Side-chain substitutions in a minibinder against a nucleotidyl transferase domain

The target is a polymerase nucleotidyl transferase domain-containing protein from the Patescibacteria group. Its site combines leucine-rich helical surfaces with a strand whose backbone is open to hydrogen bonding, and several acidic side chains lie nearby.

Target sequence: MNSNLNQISPKIKEIKKKVVPILKEADVIRSSLFGSVVRGEATKDSDIDMLVELPKEKSLLDLVRLEHKLEEVLGKKVDLVTYNSIHPLLKGYIYRDELRIF

Starting minibinder, 80 residues: LNIDLSKLSDADMRALAGGIILLKIIKDGKLGSATELEKAEYEAMADQIYKSLKILKDNGMPVEEQNQVIEDAIMDAINN

Predicted starting complex, target first:
């Protein structure tokens, strides 16, 4: 059953509202949610999984700083993954439950 | 390579990711000589590998696919 695209949960709307200003301020080019939060399977203790694309001049340290800022705002652990770091064999698993933020 | 991530703890997966980046540190000629900034960069790289391992485990990927991803990470570390 595909539950991710036909109904946007209040939780996802809240997450998007909180993260979009931060992502834009960090010059994020595109971003998506994926994983359990998109599937509606997230618990109180679940990490929030996000894809981000940063400009070429940004480093992995910039990714770490962005991750920490998102964690502060959301009050939950956030796992940022870059689109370029995804192994081809992982793409199917990640993209089947992807919800574009922008 | 015959690693089954379903049998590894979170600490084991972090150690595996760290071990892969140790190969890169050696390849880069930075063992024992990395600056604090370089150390932070290597730690961020290891964290990205760890996240990939966690995705592999959490989605129950076949062991063969898990090992291919791990092998490619190792080869990338020693060749780049």
């Amino acid at each position: 059953m595909n539950s991710n695209l036909n109904q946007i949960s209040p939780k996802i709307k809240e997450i998007k509202k909180k993260v979009v200003p931060i992502l834009k301020e960090a010059d994020v080019i595109r971003s998506s949610l994926f994983g359990s939060v998109v599937r509606g399977e997230a618990t109180k203790d679940s990490d929030i999984d996000m894809l981000v694309e940063l400009p070429k001049e940004k480093s992995l340290l910039d990714l770490v700083r962005l991750e920490h800022k998102l964690e502060e705002v959301l009050g939950k652990k956030v796992d940022l993954v870059t689109y370029n770091s995804i192994h081809p064999l992982l793409k199917g698993y990640i993209y089947r439950d992807e919800l574009r933020i922008f | 390579l015959n690693i089954d991530l379903s049998k590894l703890s979170d600490a084991d997966m972090r150690a595996l990711a760290g071990g892969i980046i140790l190969l890169k540190i050696i390849k880069d000629g930075k063992l024992g000589s990395a600056t604090e900034l370089e150390k932070a960069e290597y730690e961020a790289m290891a964290d990205q590998i760890y996240k990939s391992l966690k995705i592999l485990k959490d989605n129950g990927m076949p062991v063969e696919e898990q090992n291919q991803v791990i092998e490619d990470a190792i080869m990338d570390a020693i060749n780049n």

All structures and binding effects described here are computed, and none has been measured.

In the starting design, the binder's second helix runs from target Leu61 and Leu60, past the strand at Leu80, to Leu90 and Tyr93. Its third helix meets target His87 and Leu89. Each mutant is made from, and compared with, the best design so far, called the parent.

1. A40F is predicted to be a setback for binding. Ala40, in the binder's second helix, rests against target Leu61, whereas Phe40 finds no stable partner, and neighbouring binder Glu41 also loses its contact with Leu61. The rigid ring probably fits poorly here and disturbs the local packing. Ala40 is retained.

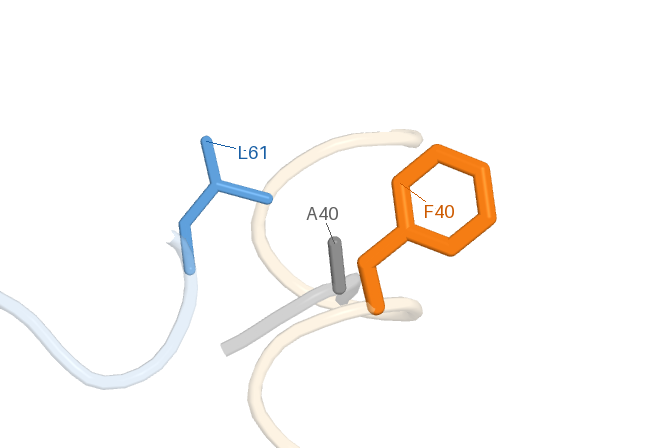
A40F beside target Leu61, with the old side chain in gray, the new one in orange and the target's residues in blue. Each close-up shows one of several predicted models, with close polar atoms joined by dashes; the text follows the consensus of the predictions, so the two can differ.

2. For Q48M, the computed verdict is neutral. Gln48, in the binder's second helix, hydrogen bonds to the backbone of target Leu80. Methionine gives up that bond and only grazes target Leu60, Leu63, Leu80, Val81 and Ser85. These light contacts may offset the loss, and the parent stands.

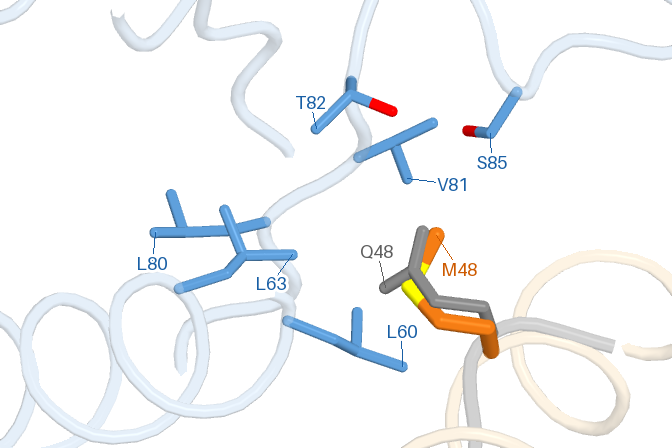
Q48M among target Leu60, Leu63, Leu80, Val81, Thr82 and Ser85.

3. The effect of S52Q is to raise predicted affinity. Ser52, in the binder's second helix, scarcely reaches target Leu90. The longer glutamine lies against that leucine and hydrogen bonds to the backbone of target Ser85 and His87, so its advantage plausibly comes from spanning a gap that serine leaves open. This mutant becomes the parent.

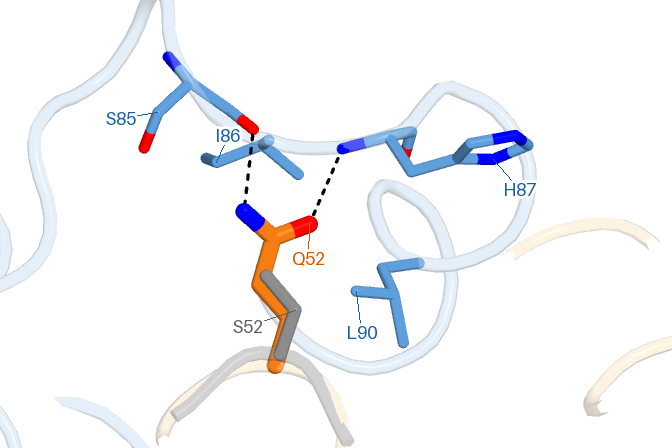
S52Q with target Ser85, Ile86, His87 and Leu90.

4. It would seem that L37Y leaves modelled affinity where it was. Leucine and tyrosine at this position, early in the binder's second helix, both contact target Leu61, and the ring finds no further partner. A hydrogen bond from binder Asn59 to target Arg96, seen in the starting design but not the parent, returns without evident benefit. Leu37 stays.

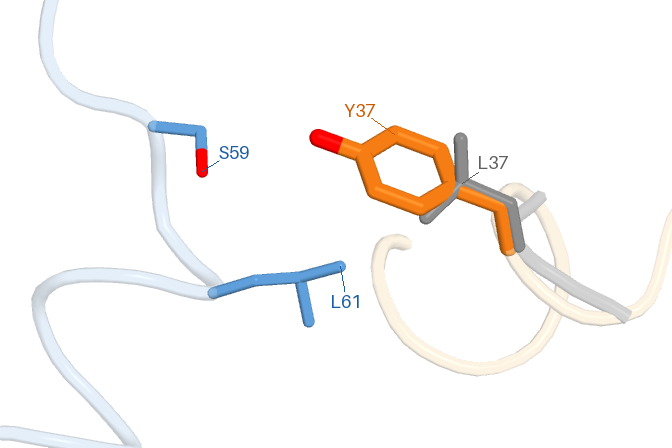
L37Y near target Ser59 and Leu61.

5. If L37W is made, the binder is expected to bind equally well. Tryptophan leans on target Leu61 as leucine does. Together with the tyrosine mutant, this suggests that the position has room for large rings but that leucine already supplies the useful nonpolar contact. The parent is unchanged.

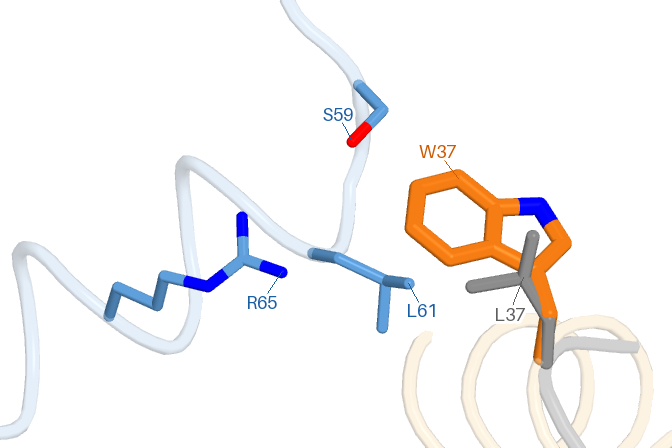
L37W with target Ser59, Leu61 and Arg65.

6. V69W ranks as a severe setback for predicted binding. Val69, in the binder's third helix, sits against target His87 and Leu89. Tryptophan keeps His87 but exchanges Leu89 for Leu90, and binder Glu65 loses Leu89 as well. The bulky indole probably prevents this helix from settling onto Leu89, and valine is kept.

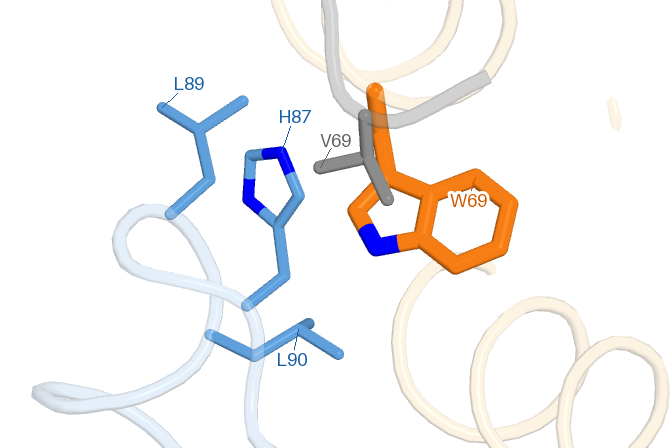
V69W beside target His87, Leu89 and Leu90.

7. The computed verdict on G32D is no change. Position 32 lies in a binder loop, where neither glycine nor aspartate makes a lasting contact with the target. The bond between binder Asn59 and target Arg96 appears again, with no obvious link to the substitution, which is not carried forward.

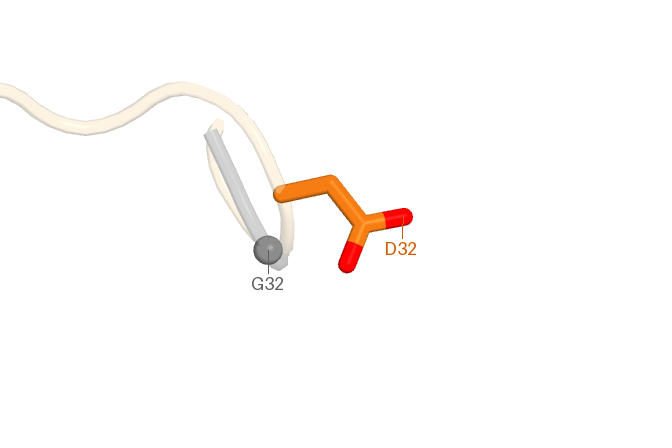
G32D, with no target residue close enough to be drawn.

8. Q48E keeps predicted affinity about the same. In this parent, binder Gln48 hydrogen bonds to target Ser85 as well as to the Leu80 backbone. Glutamate, which lacks the amide's donor group, makes neither bond and rests against target Leu60 instead. As with methionine, other contacts appear able to stand in for the bonds. Gln48 remains.

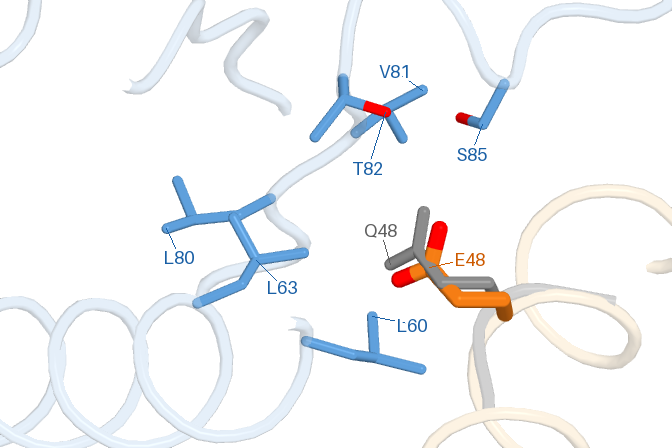
Q48E among target Leu60, Leu63, Leu80, Val81, Thr82 and Ser85.

9. A40L appears to leave computed affinity at the parent's level. Leucine at binder position 40 preserves alanine's contact with target Leu61. The position therefore accepts a larger side chain, and the predicted loss with phenylalanine more likely reflects the ring's shape or still greater bulk. Alanine is again retained.

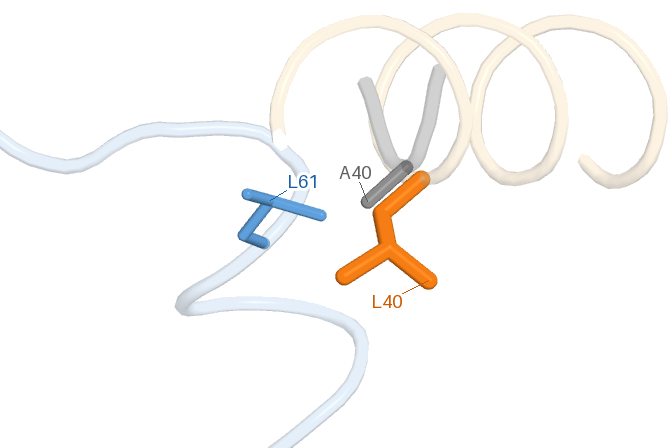
A40L beside target Leu61.

10. With D58E, the binder should bind about as well, according to the prediction. Asp58, in the binder's second helix, has no persistent target contact, while the longer glutamate brings its negative charge near target Asp49. Any repulsion may be weak, or balanced by the returning bond from binder Asn59 to target Arg96. The parent stands.

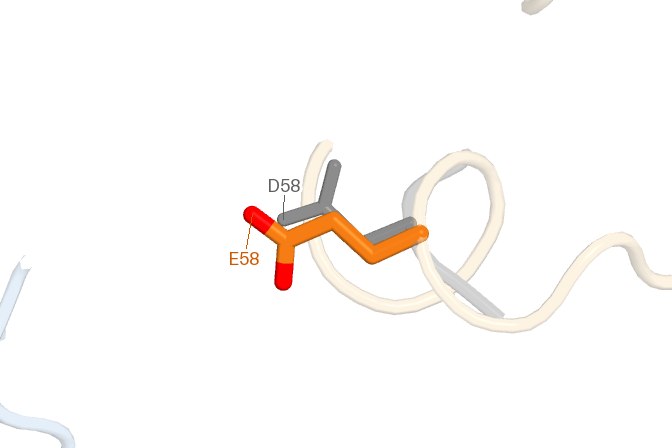
D58E, shown without any target residue.

11. M61L can be called neutral for predicted binding. Binder Met61, in the loop between the second and third helices, contacts target Tyr93 in the parent, and leucine does likewise. Either nonpolar side chain seems adequate against the ring. Binder Gln48 loses its bond to target Ser85 at no apparent cost, and Met61 stays.

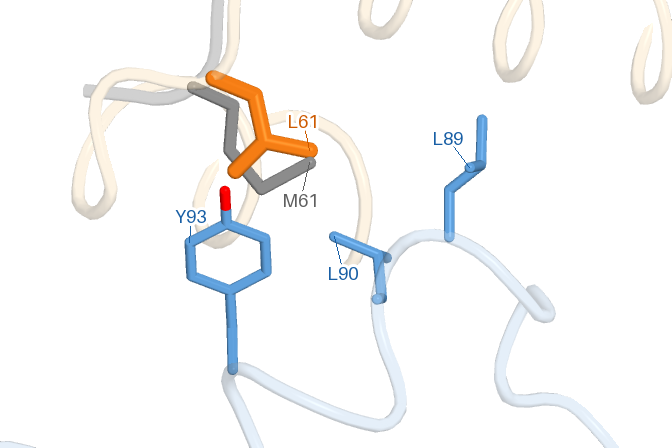
M61L with target Leu89, Leu90 and Tyr93.

12. For L56M, the computed verdict is a gain. At this position in the binder's second helix, both side chains lie against target Leu90. Elsewhere, binder Asn59 regains its bond to target Arg96 and binder Gln48 loses its bond to target Ser85, but both changes also occur in neutral mutants. The contacts thus do not explain the gain, although flexible, unbranched methionine may fit Leu90 more closely. The new parent carries S52Q/L56M.

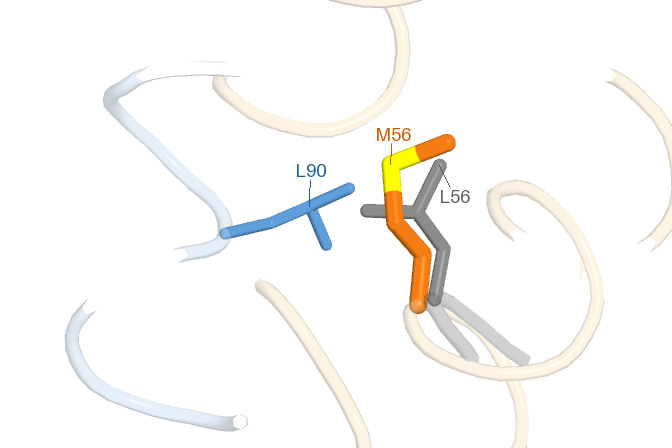
L56M beside target Leu90.

13. The effect of D72K is to lower predicted affinity. Asp72, in the binder's third helix, both touches target His87 and hydrogen bonds to it, whereas lysine keeps the contact without the bond. A carboxylate is a good acceptor for an imidazole NH, so the missing bond is a likely cause, though the reversed charge may contribute. Asp72 is kept.

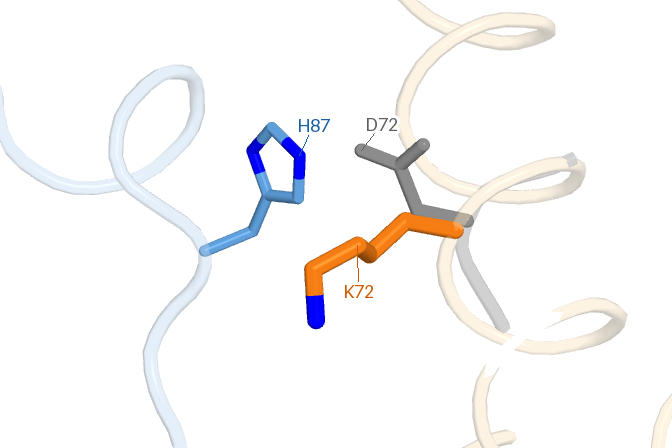
D72K beside target His87.

14. It would seem that Q52M leaves modelled affinity unaltered. Methionine maintains glutamine's contact with target Leu90 but cannot replace its bond to the Ser85 backbone. Binder Lys51 also loses contact with target Val81, and binder Ile55 with target Leu90. That these losses are tolerated suggests that reach and packing at position 52 may matter as much as hydrogen bonding. Gln52 remains.

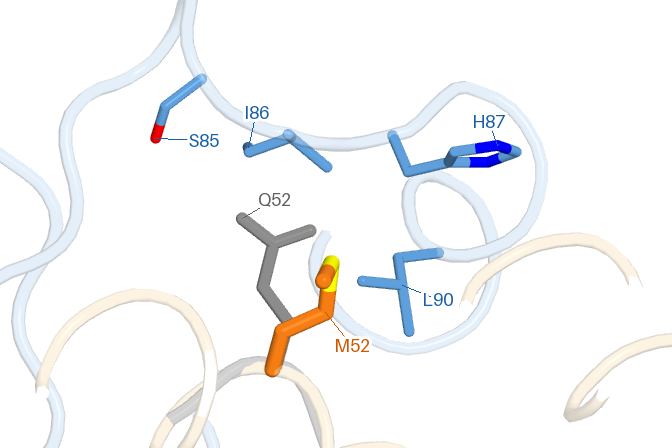
Q52M with target Ser85, Ile86, His87 and Leu90.

15. If I25V is made, binding is expected to be equally good. Neither isoleucine nor the smaller valine at this position in the binder's first helix engages the target consistently, so the interface has little reason to respond. The substitution is not adopted.

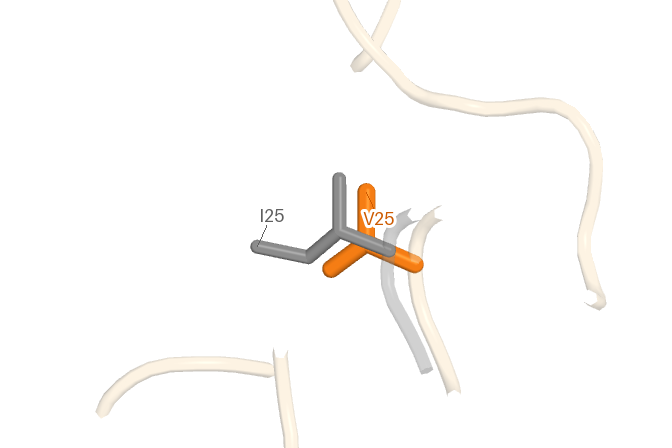
I25V, with no target residue near enough to be shown.

16. E65N counts as neutral for predicted binding. Glu65, in the binder's third helix, lies against target Leu89, and the shorter, uncharged asparagine does too. The contact apparently does not depend on charge, as is reasonable opposite a leucine, and the parent is retained.

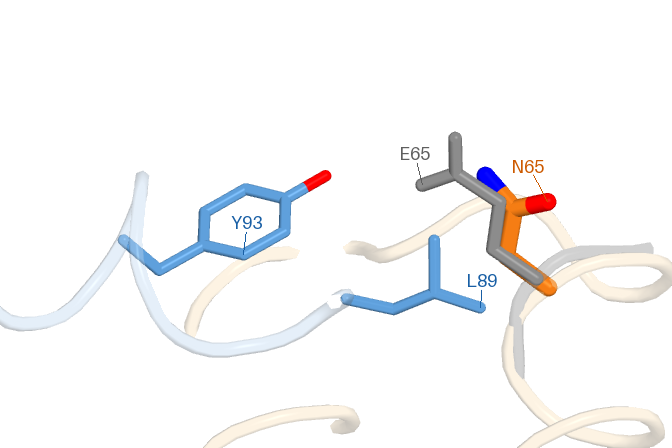
E65N near target Leu89 and Tyr93.

The best design in the series is S52Q/L56M. It is predicted to bind far better than the starting design, and its interface is modelled with confidence.

Final sequence: LNIDLSKLSDADMRALAGGIILLKIIKDGKLGSATELEKAEYEAMADQIYKQLKIMKDNGMPVEEQNQVIEDAIMDAINN

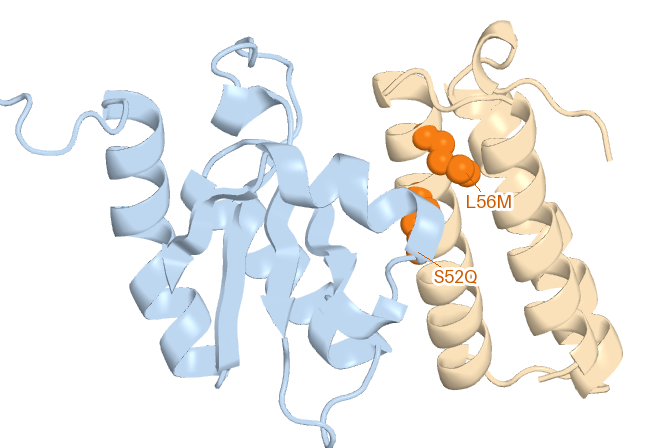
The final complex, with the target in pale blue, the binder in pale orange and the S52Q/L56M side chains as orange spheres.

The predictions favor a binder whose second helix reaches the nonpolar patch around target Leu90 with long, flexible side chains: glutamine or methionine at position 52, and methionine at 56. Around them, binder Ile55 covers target Phe34, Leu90 and Ile94, while binder Asn59 and a nonpolar residue at 61 meet target Tyr93. Binder Lys51 forms a salt bridge with target Glu67, and binder Lys54 with target Asp47 and Asp79. Positions 51, 54, 55 and 59 are not varied, so their importance is inferred from contacts alone.

On the binder's third helix, the predictions favor compact valine at 69 and a hydrogen-bond acceptor, aspartate, at 72 facing target His87. Binder positions 37, 48 and 65 accept the alternatives tried without gain, as do 25, 32 and 58, which lie off the interface or at its edge. The changes to avoid, on the same computed evidence, are phenylalanine at 40, lysine at 72 and, above all, the bulk of tryptophan at 69.